The target is the GTP-binding protein Era from Salipiger, possibly just one domain of it: MTMALATMAGAETLYVPTIHALQGDGSYRDSPLKGSEQGVSLGECQSQAKRWKAKNAQAIALAQESLGGARRDAAIEVSCEKL

The starting binder is a nanobody, numbered sequentially along its chain: QVQLVETGGGLVQPGGSLRLSCTASGFTFSYYPMNWVRQAPGKGLEWLSGIGVKGLYIYYADSVKGRFTISRDNAKNTLYLQMNSLQPDDTAVYFCAKPKSLLALFFGPSEENFYWGQGTQVTVSS

Folding the sequences together gives this model.
Amino acid sequence: MTMALATMAGAETLYVPTIHALQGDGSYRDSPLKGSEQGVSLGECQSQAKRWKAKNAQAIALAQESLGGARRDAAIEVSCEKL
Amino acid sequence: QVQLVETGGGLVQPGGSLRLSCTASGFTFSYYPMNWVRQAPGKGLEWLSGIGVKGLYIYYADSVKGRFTISRDNAKNTLYLQMNSLQPDDTAVYFCAKPKSLLALFFGPSEENFYWGQGTQVTVSS
Repeated sequence: MTMALATMAGAETLYVPTIHALQGDGSYRDSPLKGSEQGVSLGECQSQAKRWKAKNAQAIALAQESLGGARRDAAIEVSCEKL
Repeated sequence: QVQLVETGGGLVQPGGSLRLSCTASGFTFSYYPMNWVRQAPGKGLEWLSGIGVKGLYIYYADSVKGRFTISRDNAKNTLYLQMNSLQPDDTAVYFCAKPKSLLALFFGPSEENFYWGQGTQVTVSS
């Protein structure tokens, strides 16, 4: 009974790993990671974000050079956005 | 309007070298990371190399690392690709590419995300 009620009451919270890229004009542009647009668990989202940043380290560096200033470290982030 | 004109292609023997140039106009060249891409016959686009606005950060695809060198001269609005130790599978049309936004750098070369020129043909053959 209690297990059935918990299952009926709760869909697992899902997260979309989302790229946030600071642009030269100070605005951000956002894009979900390909293949995870429907959402994944928080743990899987965090794992995908970490792998994406490692895989794309060179492209991130290219983008950061264009920005300069104190916000360079945060210029390209992958966040887990709750659905 | 954005214009990119690639030159310097040609026919070269295996082991040879070529230097490609790309002259840019219609935008502030020094504000954008610039890229080289190629398309071999019957194949998709391959992102070969990118260079940041000051030339401090440089990317190379594994297929060309150690053989190709990207550089830029912001005073001349020109991007370069020095290609050494060329082999037949380097045969392709080579394009200079400007991202439409910094996000474009993460999605690979496409008309949706990049401007590019007409390209210059490189043929490596005995």

Every structure and effect here comes from a computed prediction, not a measurement.

The binder's Leu103, in CDR3, rests against the target's Ile19, Arg29 and Ser31. What does Leu103Arg do to the interaction? It is predicted to loosen it greatly, leaving no reliable pose. A positive charge probably sits badly between a hydrophobic isoleucine and another arginine. The starting design remains our baseline.

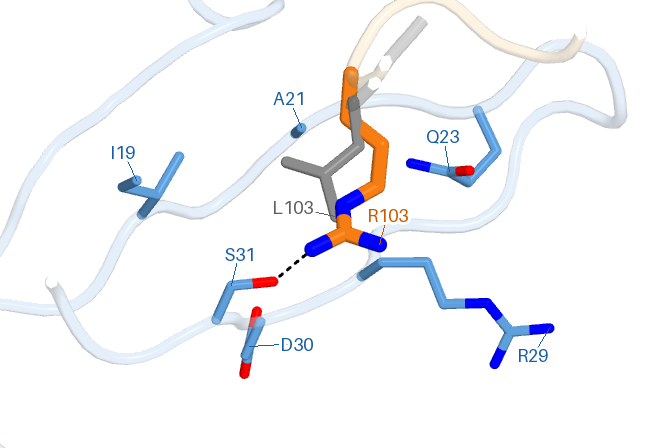
Leu103Arg, with the old side chain in gray, the new one in orange, and target residues including Ile19, Arg29 and Ser31 in blue. In every panel, a dashed line is a polar contact in that particular model; the text follows the consensus of the predictions, so the two can differ.

In CDR2, Tyr57 lies against the target's Ala61 and Glu65, and its backbone hydrogen-bonds to that glutamate. Is binding diminished in the Tyr57Ser variant? No, predicted binding is greatly enhanced, and this becomes the baseline. Serine keeps the backbone bond and adds one from its hydroxyl to Glu65. The binder's Val53 also gains a backbone bond to Glu65, while its Tyr59 reaches the target's Ala61 and Leu62. A small polar residue seems to let the loop settle closer.

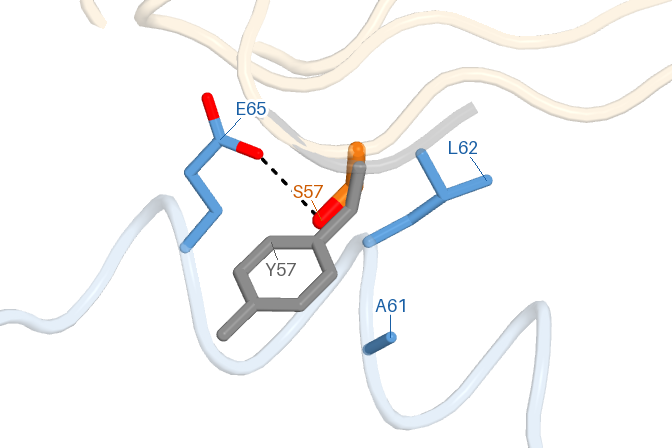
Tyr57Ser beside the target's Ala61, Leu62 and Glu65.

The binder's Lys54 leans on the same glutamate and bonds to it through the backbone. Would you call Lys54Gly beneficial, detrimental or neutral? Neutral, by prediction, so the baseline keeps lysine. Glycine preserves the backbone bond, which suggests that the lost side-chain packing matters little.

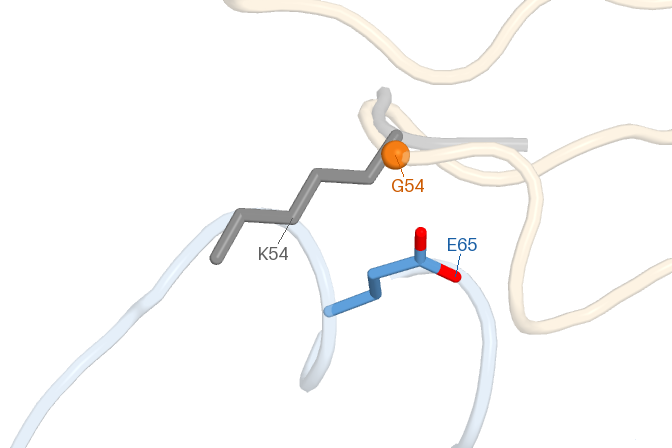
Lys54Gly beside the target's Glu65.

The binder's Gly52 grazes the target's Leu62 and Glu65. Leu102, in CDR3, nestles among the target's Gln23, Ala63, Ser66 and Leu67, with a backbone hydrogen bond to Gln23. What does Gly52Arg/Leu102Gly do to the interaction? It loosens it sharply in the model, which cannot place the binder with confidence. Added bulk at 52, lost packing at 102, or both could be responsible, and neither mutation is kept.

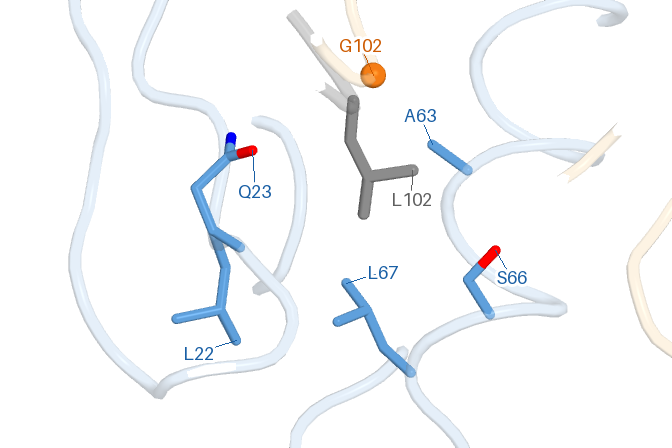
Leu102Gly, overlaid on the baseline pose, with the target's Gln23, Ala63, Ser66 and Leu67.

While the binder's Ser57 holds Glu65, its Phe106 sits against the target's Trp52, Asn56, Ala59, Ile60 and Ile76. Does Ser57Gln/Phe106Arg diminish binding? Yes, predicted binding falls steeply, no dependable pose emerges, and the baseline stands. Arginine seems ill suited to that largely hydrophobic patch, but the longer side chain at 57 may share the blame.

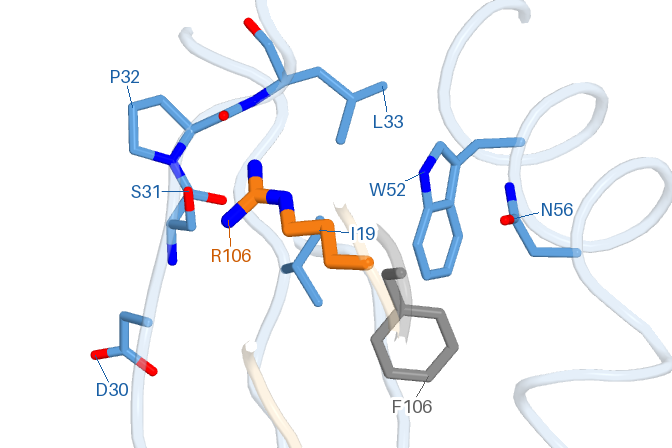
Phe106Arg, overlaid on the baseline pose, with target residues including Ile19, Ser31, Trp52 and Asn56.

Now take the binder's Gly52 alone, with its faint contact to the target's Leu62 and Glu65. Is Gly52Asn beneficial, detrimental or neutral? Strongly detrimental in the prediction, so glycine stays. The binder's placement becomes uncertain, perhaps because there is no room for a side chain, or because the loop needs a backbone shape that glycine adopts easily.

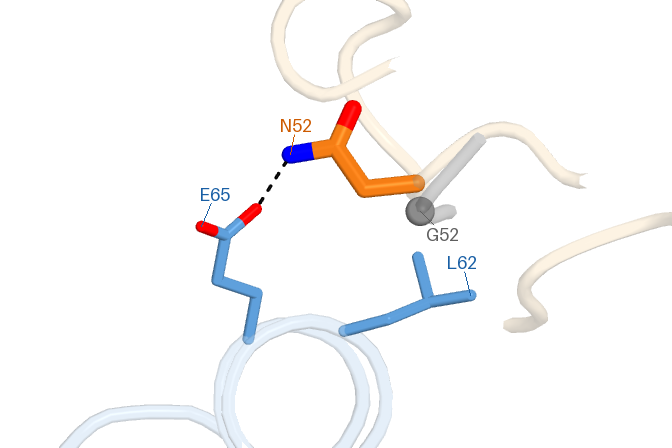
Gly52Asn near the target's Leu62 and Glu65.

This round pairs Lys54Arg/Leu102Asp, changing the lysine beside the target's Glu65 and the leucine among its Gln23, Ala63, Ser66 and Leu67. What happens to the interaction? It is computed to loosen drastically, with no convincing pose, and the pair is dropped. Since lysine to arginine is conservative, the likelier culprit is a charge in place of leucine's nonpolar packing, though the round does not separate them.

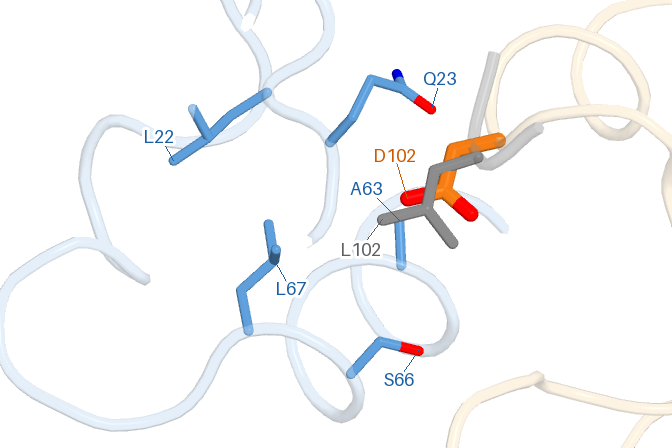
Leu102Asp, overlaid on the baseline pose, with the target's Gln23, Ala63, Ser66 and Leu67.

The binder's Gly50 just brushes the target's Leu62, and the backbone of its Gly55 bonds to Glu65. Is binding diminished by Gly50Ala/Gly55Tyr? Yes, severely, according to the model, so both glycines remain. Ala50 still only brushes Leu62. Tyr55 lies against the target's Glu65 and Arg72 and hydrogen-bonds to the arginine, but the backbone bond is gone, as is some packing by the binder's Leu56 and Tyr59. Either mutation could be unsettling the loop, and new contacts need not make up for that.

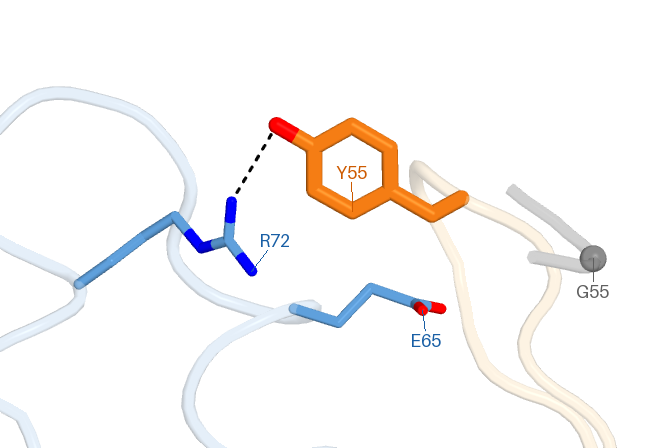
Gly55Tyr, with the baseline binder overlaid on the new pose, beside the target's Glu65 and Arg72.

The binder's Ser57 bonds to the target's Glu65 through both backbone and hydroxyl. Which label fits Ser57Thr: beneficial, detrimental or neutral? Detrimental, the prediction says, and serine stays. Threonine keeps both bonds and presses on the target's Ala61 and Leu62, while the binder's Tyr59 loses contact with them. The extra methyl group may shift the fit, at a cost that new packing by the binder's Trp47 and Phe107 does not repay.

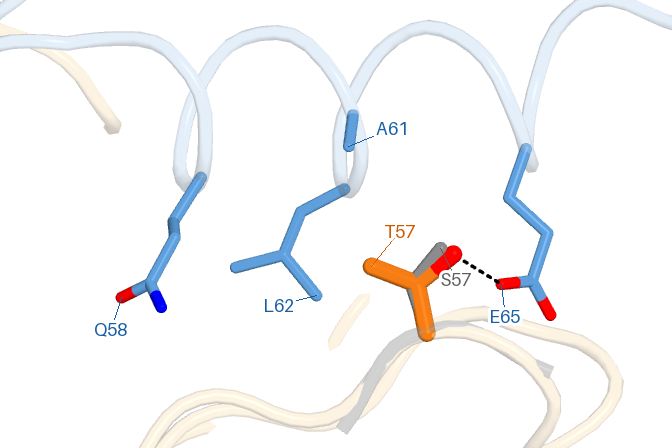
Ser57Thr with the target's Gln58, Ala61, Leu62 and Glu65.

And what does Ser57Ile, replacing the same hydrogen-bonded serine, do to the interaction? It loosens the modelled interaction and is set aside. Isoleucine touches the target's Ala61, Leu62 and Glu65 and keeps the backbone bond, but has no hydroxyl to offer. The binder's Val53 and Tyr59 also lose the contacts they gained with serine. Taken together, the variants suggest that this site prefers a hydroxyl on very little bulk.

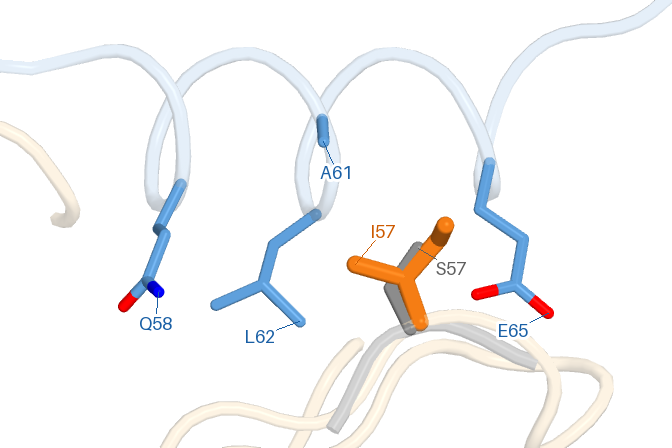
Ser57Ile with the target's Gln58, Ala61, Leu62 and Glu65.

The binder's Val53 fits against the target's Glu65 and Ser66, with a backbone bond to the former. Does Val53Phe diminish binding? Yes, it is expected to fall a long way, and valine is retained. No trustworthy pose is found, plausibly because the ring is too large for the space that valine fills.

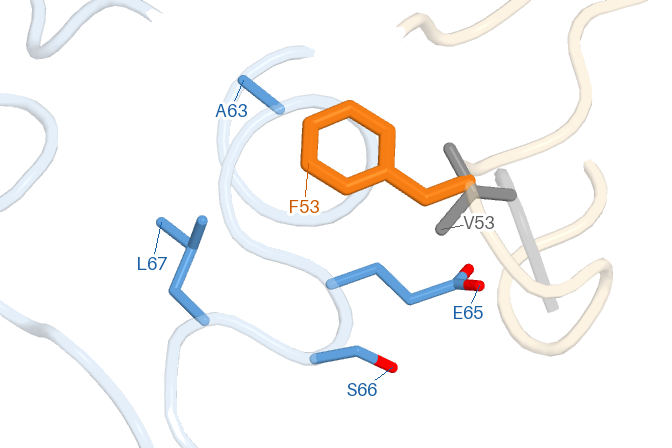
Val53Phe beside the target's Ala63, Glu65, Ser66 and Leu67.

Back in CDR3, Phe107 rests on the target's Ser31. Is Phe107Leu beneficial, detrimental or neutral? Beneficial in the model, and it joins the baseline. Leucine itself hardly reaches Ser31. However, the binder's Ser57 now touches the target's Ala61 and bonds to its backbone, and the binder's Leu103 meets the target's Asp30, although Tyr59 and Leu105 on the binder lose some packing. The smaller residue may help by letting the rest of the interface reseat.

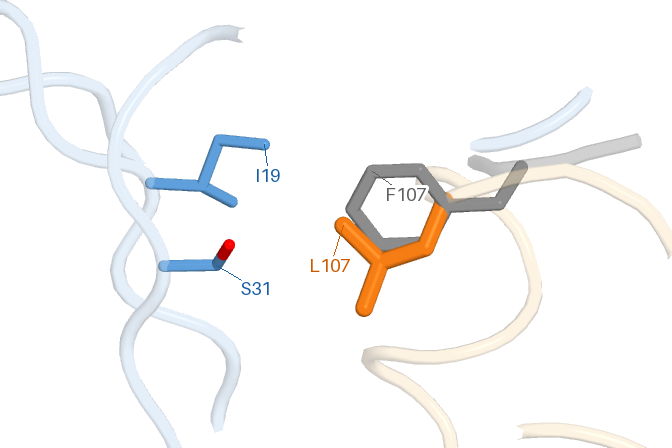
Phe107Leu near the target's Ile19 and Ser31.

Pro33 in CDR1 skims the target's Ser66, and Ile51 in CDR2 skims its Leu62. What does Pro33Ala/Ile51Leu do to the interaction? It is predicted to loosen it, so the baseline is unchanged. Both new residues stay at the margin, and the binder's Trp47 and Leu105 even gain packing. The contacts do not explain this loss.

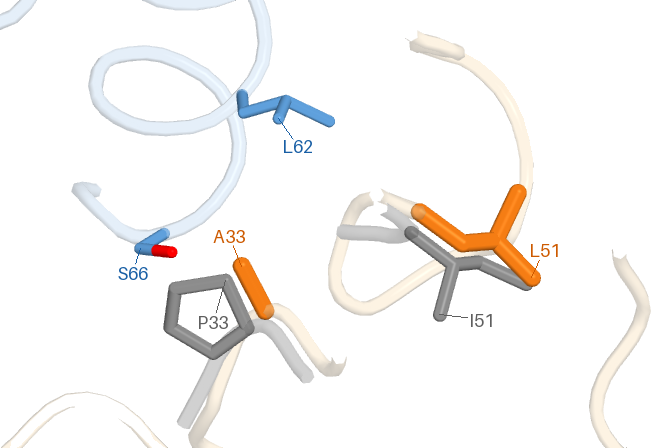
Pro33Ala/Ile51Leu with the target's Leu62 and Ser66.

The binder's Tyr59 lies against the target's Gln58, and its Ser101 against the target's Arg29. Is binding diminished in the Tyr59Gly/Ser101Asp variant? No, computed binding is enhanced, and both mutations are carried forward. Asp101 forms a salt bridge with Arg29. Gly59 makes only slight contact with Gln58 and Leu62, but its framework neighbor Tyr60 gains a backbone hydrogen bond to Gln58. Charge pairing and a closer backbone approach could each help, and we cannot divide the credit.

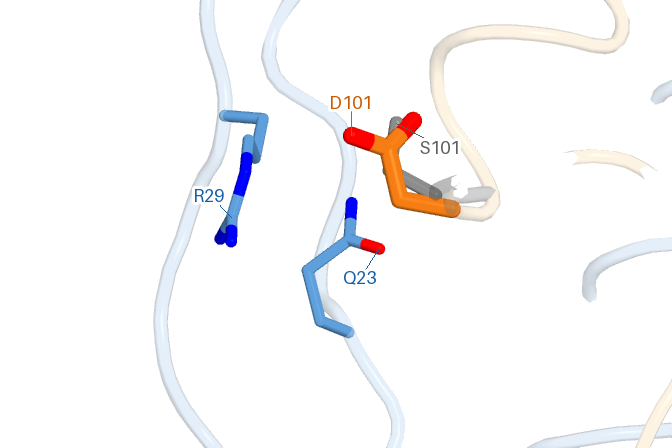
Ser101Asp beside the target's Gln23 and Arg29.

Return to the binder's Gly50, still scarcely in contact with the target's Leu62. Would you label Gly50Ile beneficial, detrimental or neutral? Highly detrimental to predicted binding, so it is not kept. Isoleucine does pack against Leu62, but the binder loses the bonds from Ser57 to Ala61 and from Tyr60 to Gln58, along with Leu102's contact with the target's Ala63. The side chain probably acts as a wedge.

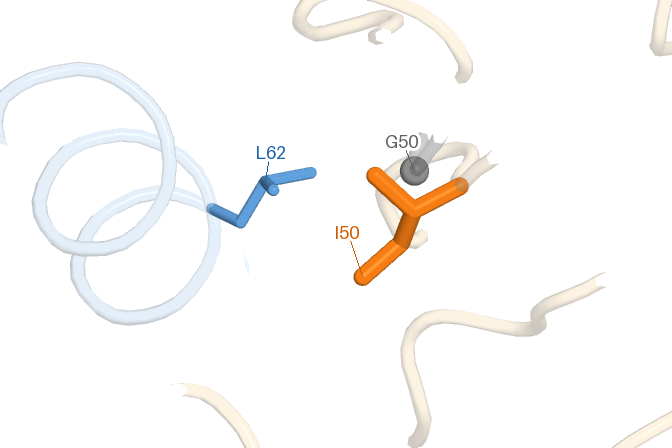
Gly50Ile beside the target's Leu62.

The binder's Gly55 offers the target's Glu65 a backbone hydrogen bond. What does Gly55Ala do to the interaction? Nothing notable: the predicted interaction holds, and the baseline keeps glycine. Alanine makes the same bond, so a methyl group appears to be tolerated here.

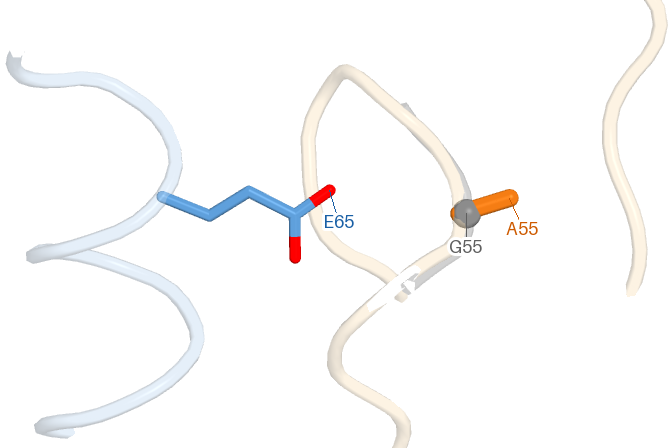
Gly55Ala beside the target's Glu65.

In the current baseline, the binder's Pro33 lightly touches the target's Leu62 and Ser66. Is binding diminished by Pro33Ser? Yes, modelled binding is diminished, and proline stays. Serine retains only a faint contact with Ser66. So small a difference explains little, though proline's rigidity may help to shape the loop.

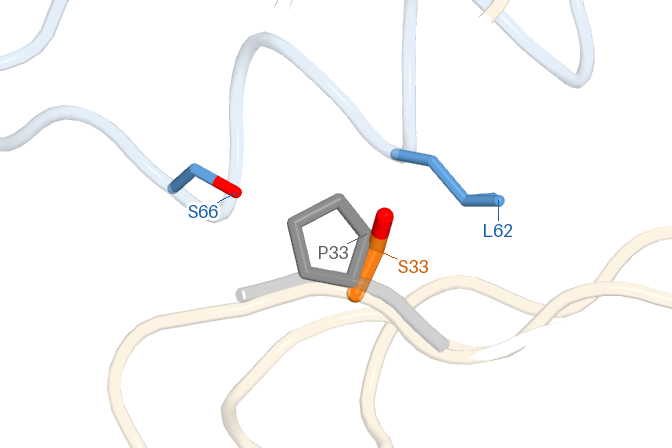
Pro33Ser near the target's Leu62 and Ser66.

The best design overall, predicted to bind far better than the start, carries Tyr57Ser/Tyr59Gly/Ser101Asp/Phe107Leu: QVQLVETGGGLVQPGGSLRLSCTASGFTFSYYPMNWVRQAPGKGLEWLSGIGVKGLSIGYADSVKGRFTISRDNAKNTLYLQMNSLQPDDTAVYFCAKPKDLLALFLGPSEENFYWGQGTQVTVSS

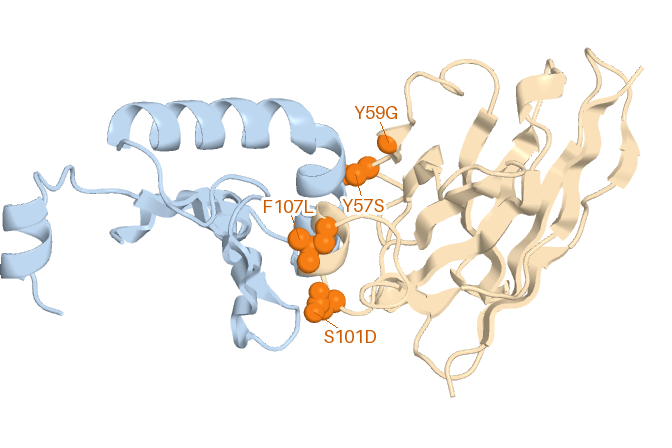
The whole final complex, with the target in pale blue, the binder in pale orange, and the side chains that differ from the start as orange spheres.

So what does this target want from a binder? The predictions favor a CDR2 whose backbone, from 53 through 57, hydrogen-bonds to the target's Glu65. They favor a compact valine at 53 and a serine at 57, whose hydroxyl reaches both Glu65 and the backbone of the target's Ala61. Position 54 tolerates glycine, and 55 tolerates alanine.

In CDR3, they favor hydrophobic side chains: Leu102 against the target's Gln23, Ala63, Ser66 and Leu67, Leu103 on the strands around its Ile19, and Phe106 in the patch around its Trp52 and Ile60. Leucine does better than phenylalanine at 107. An aspartate at 101, facing the target's Arg29, is favored together with glycine at 59, a pairing in which the backbone of the binder's Tyr60 bonds to the target's Gln58.

The predictions argue against enlarging the binder's Gly50, Gly52, Val53 or Ser57, replacing its Pro33, or putting arginine at 103. Charges at 102 and 106 also look unfavorable, though that evidence comes only from paired mutations.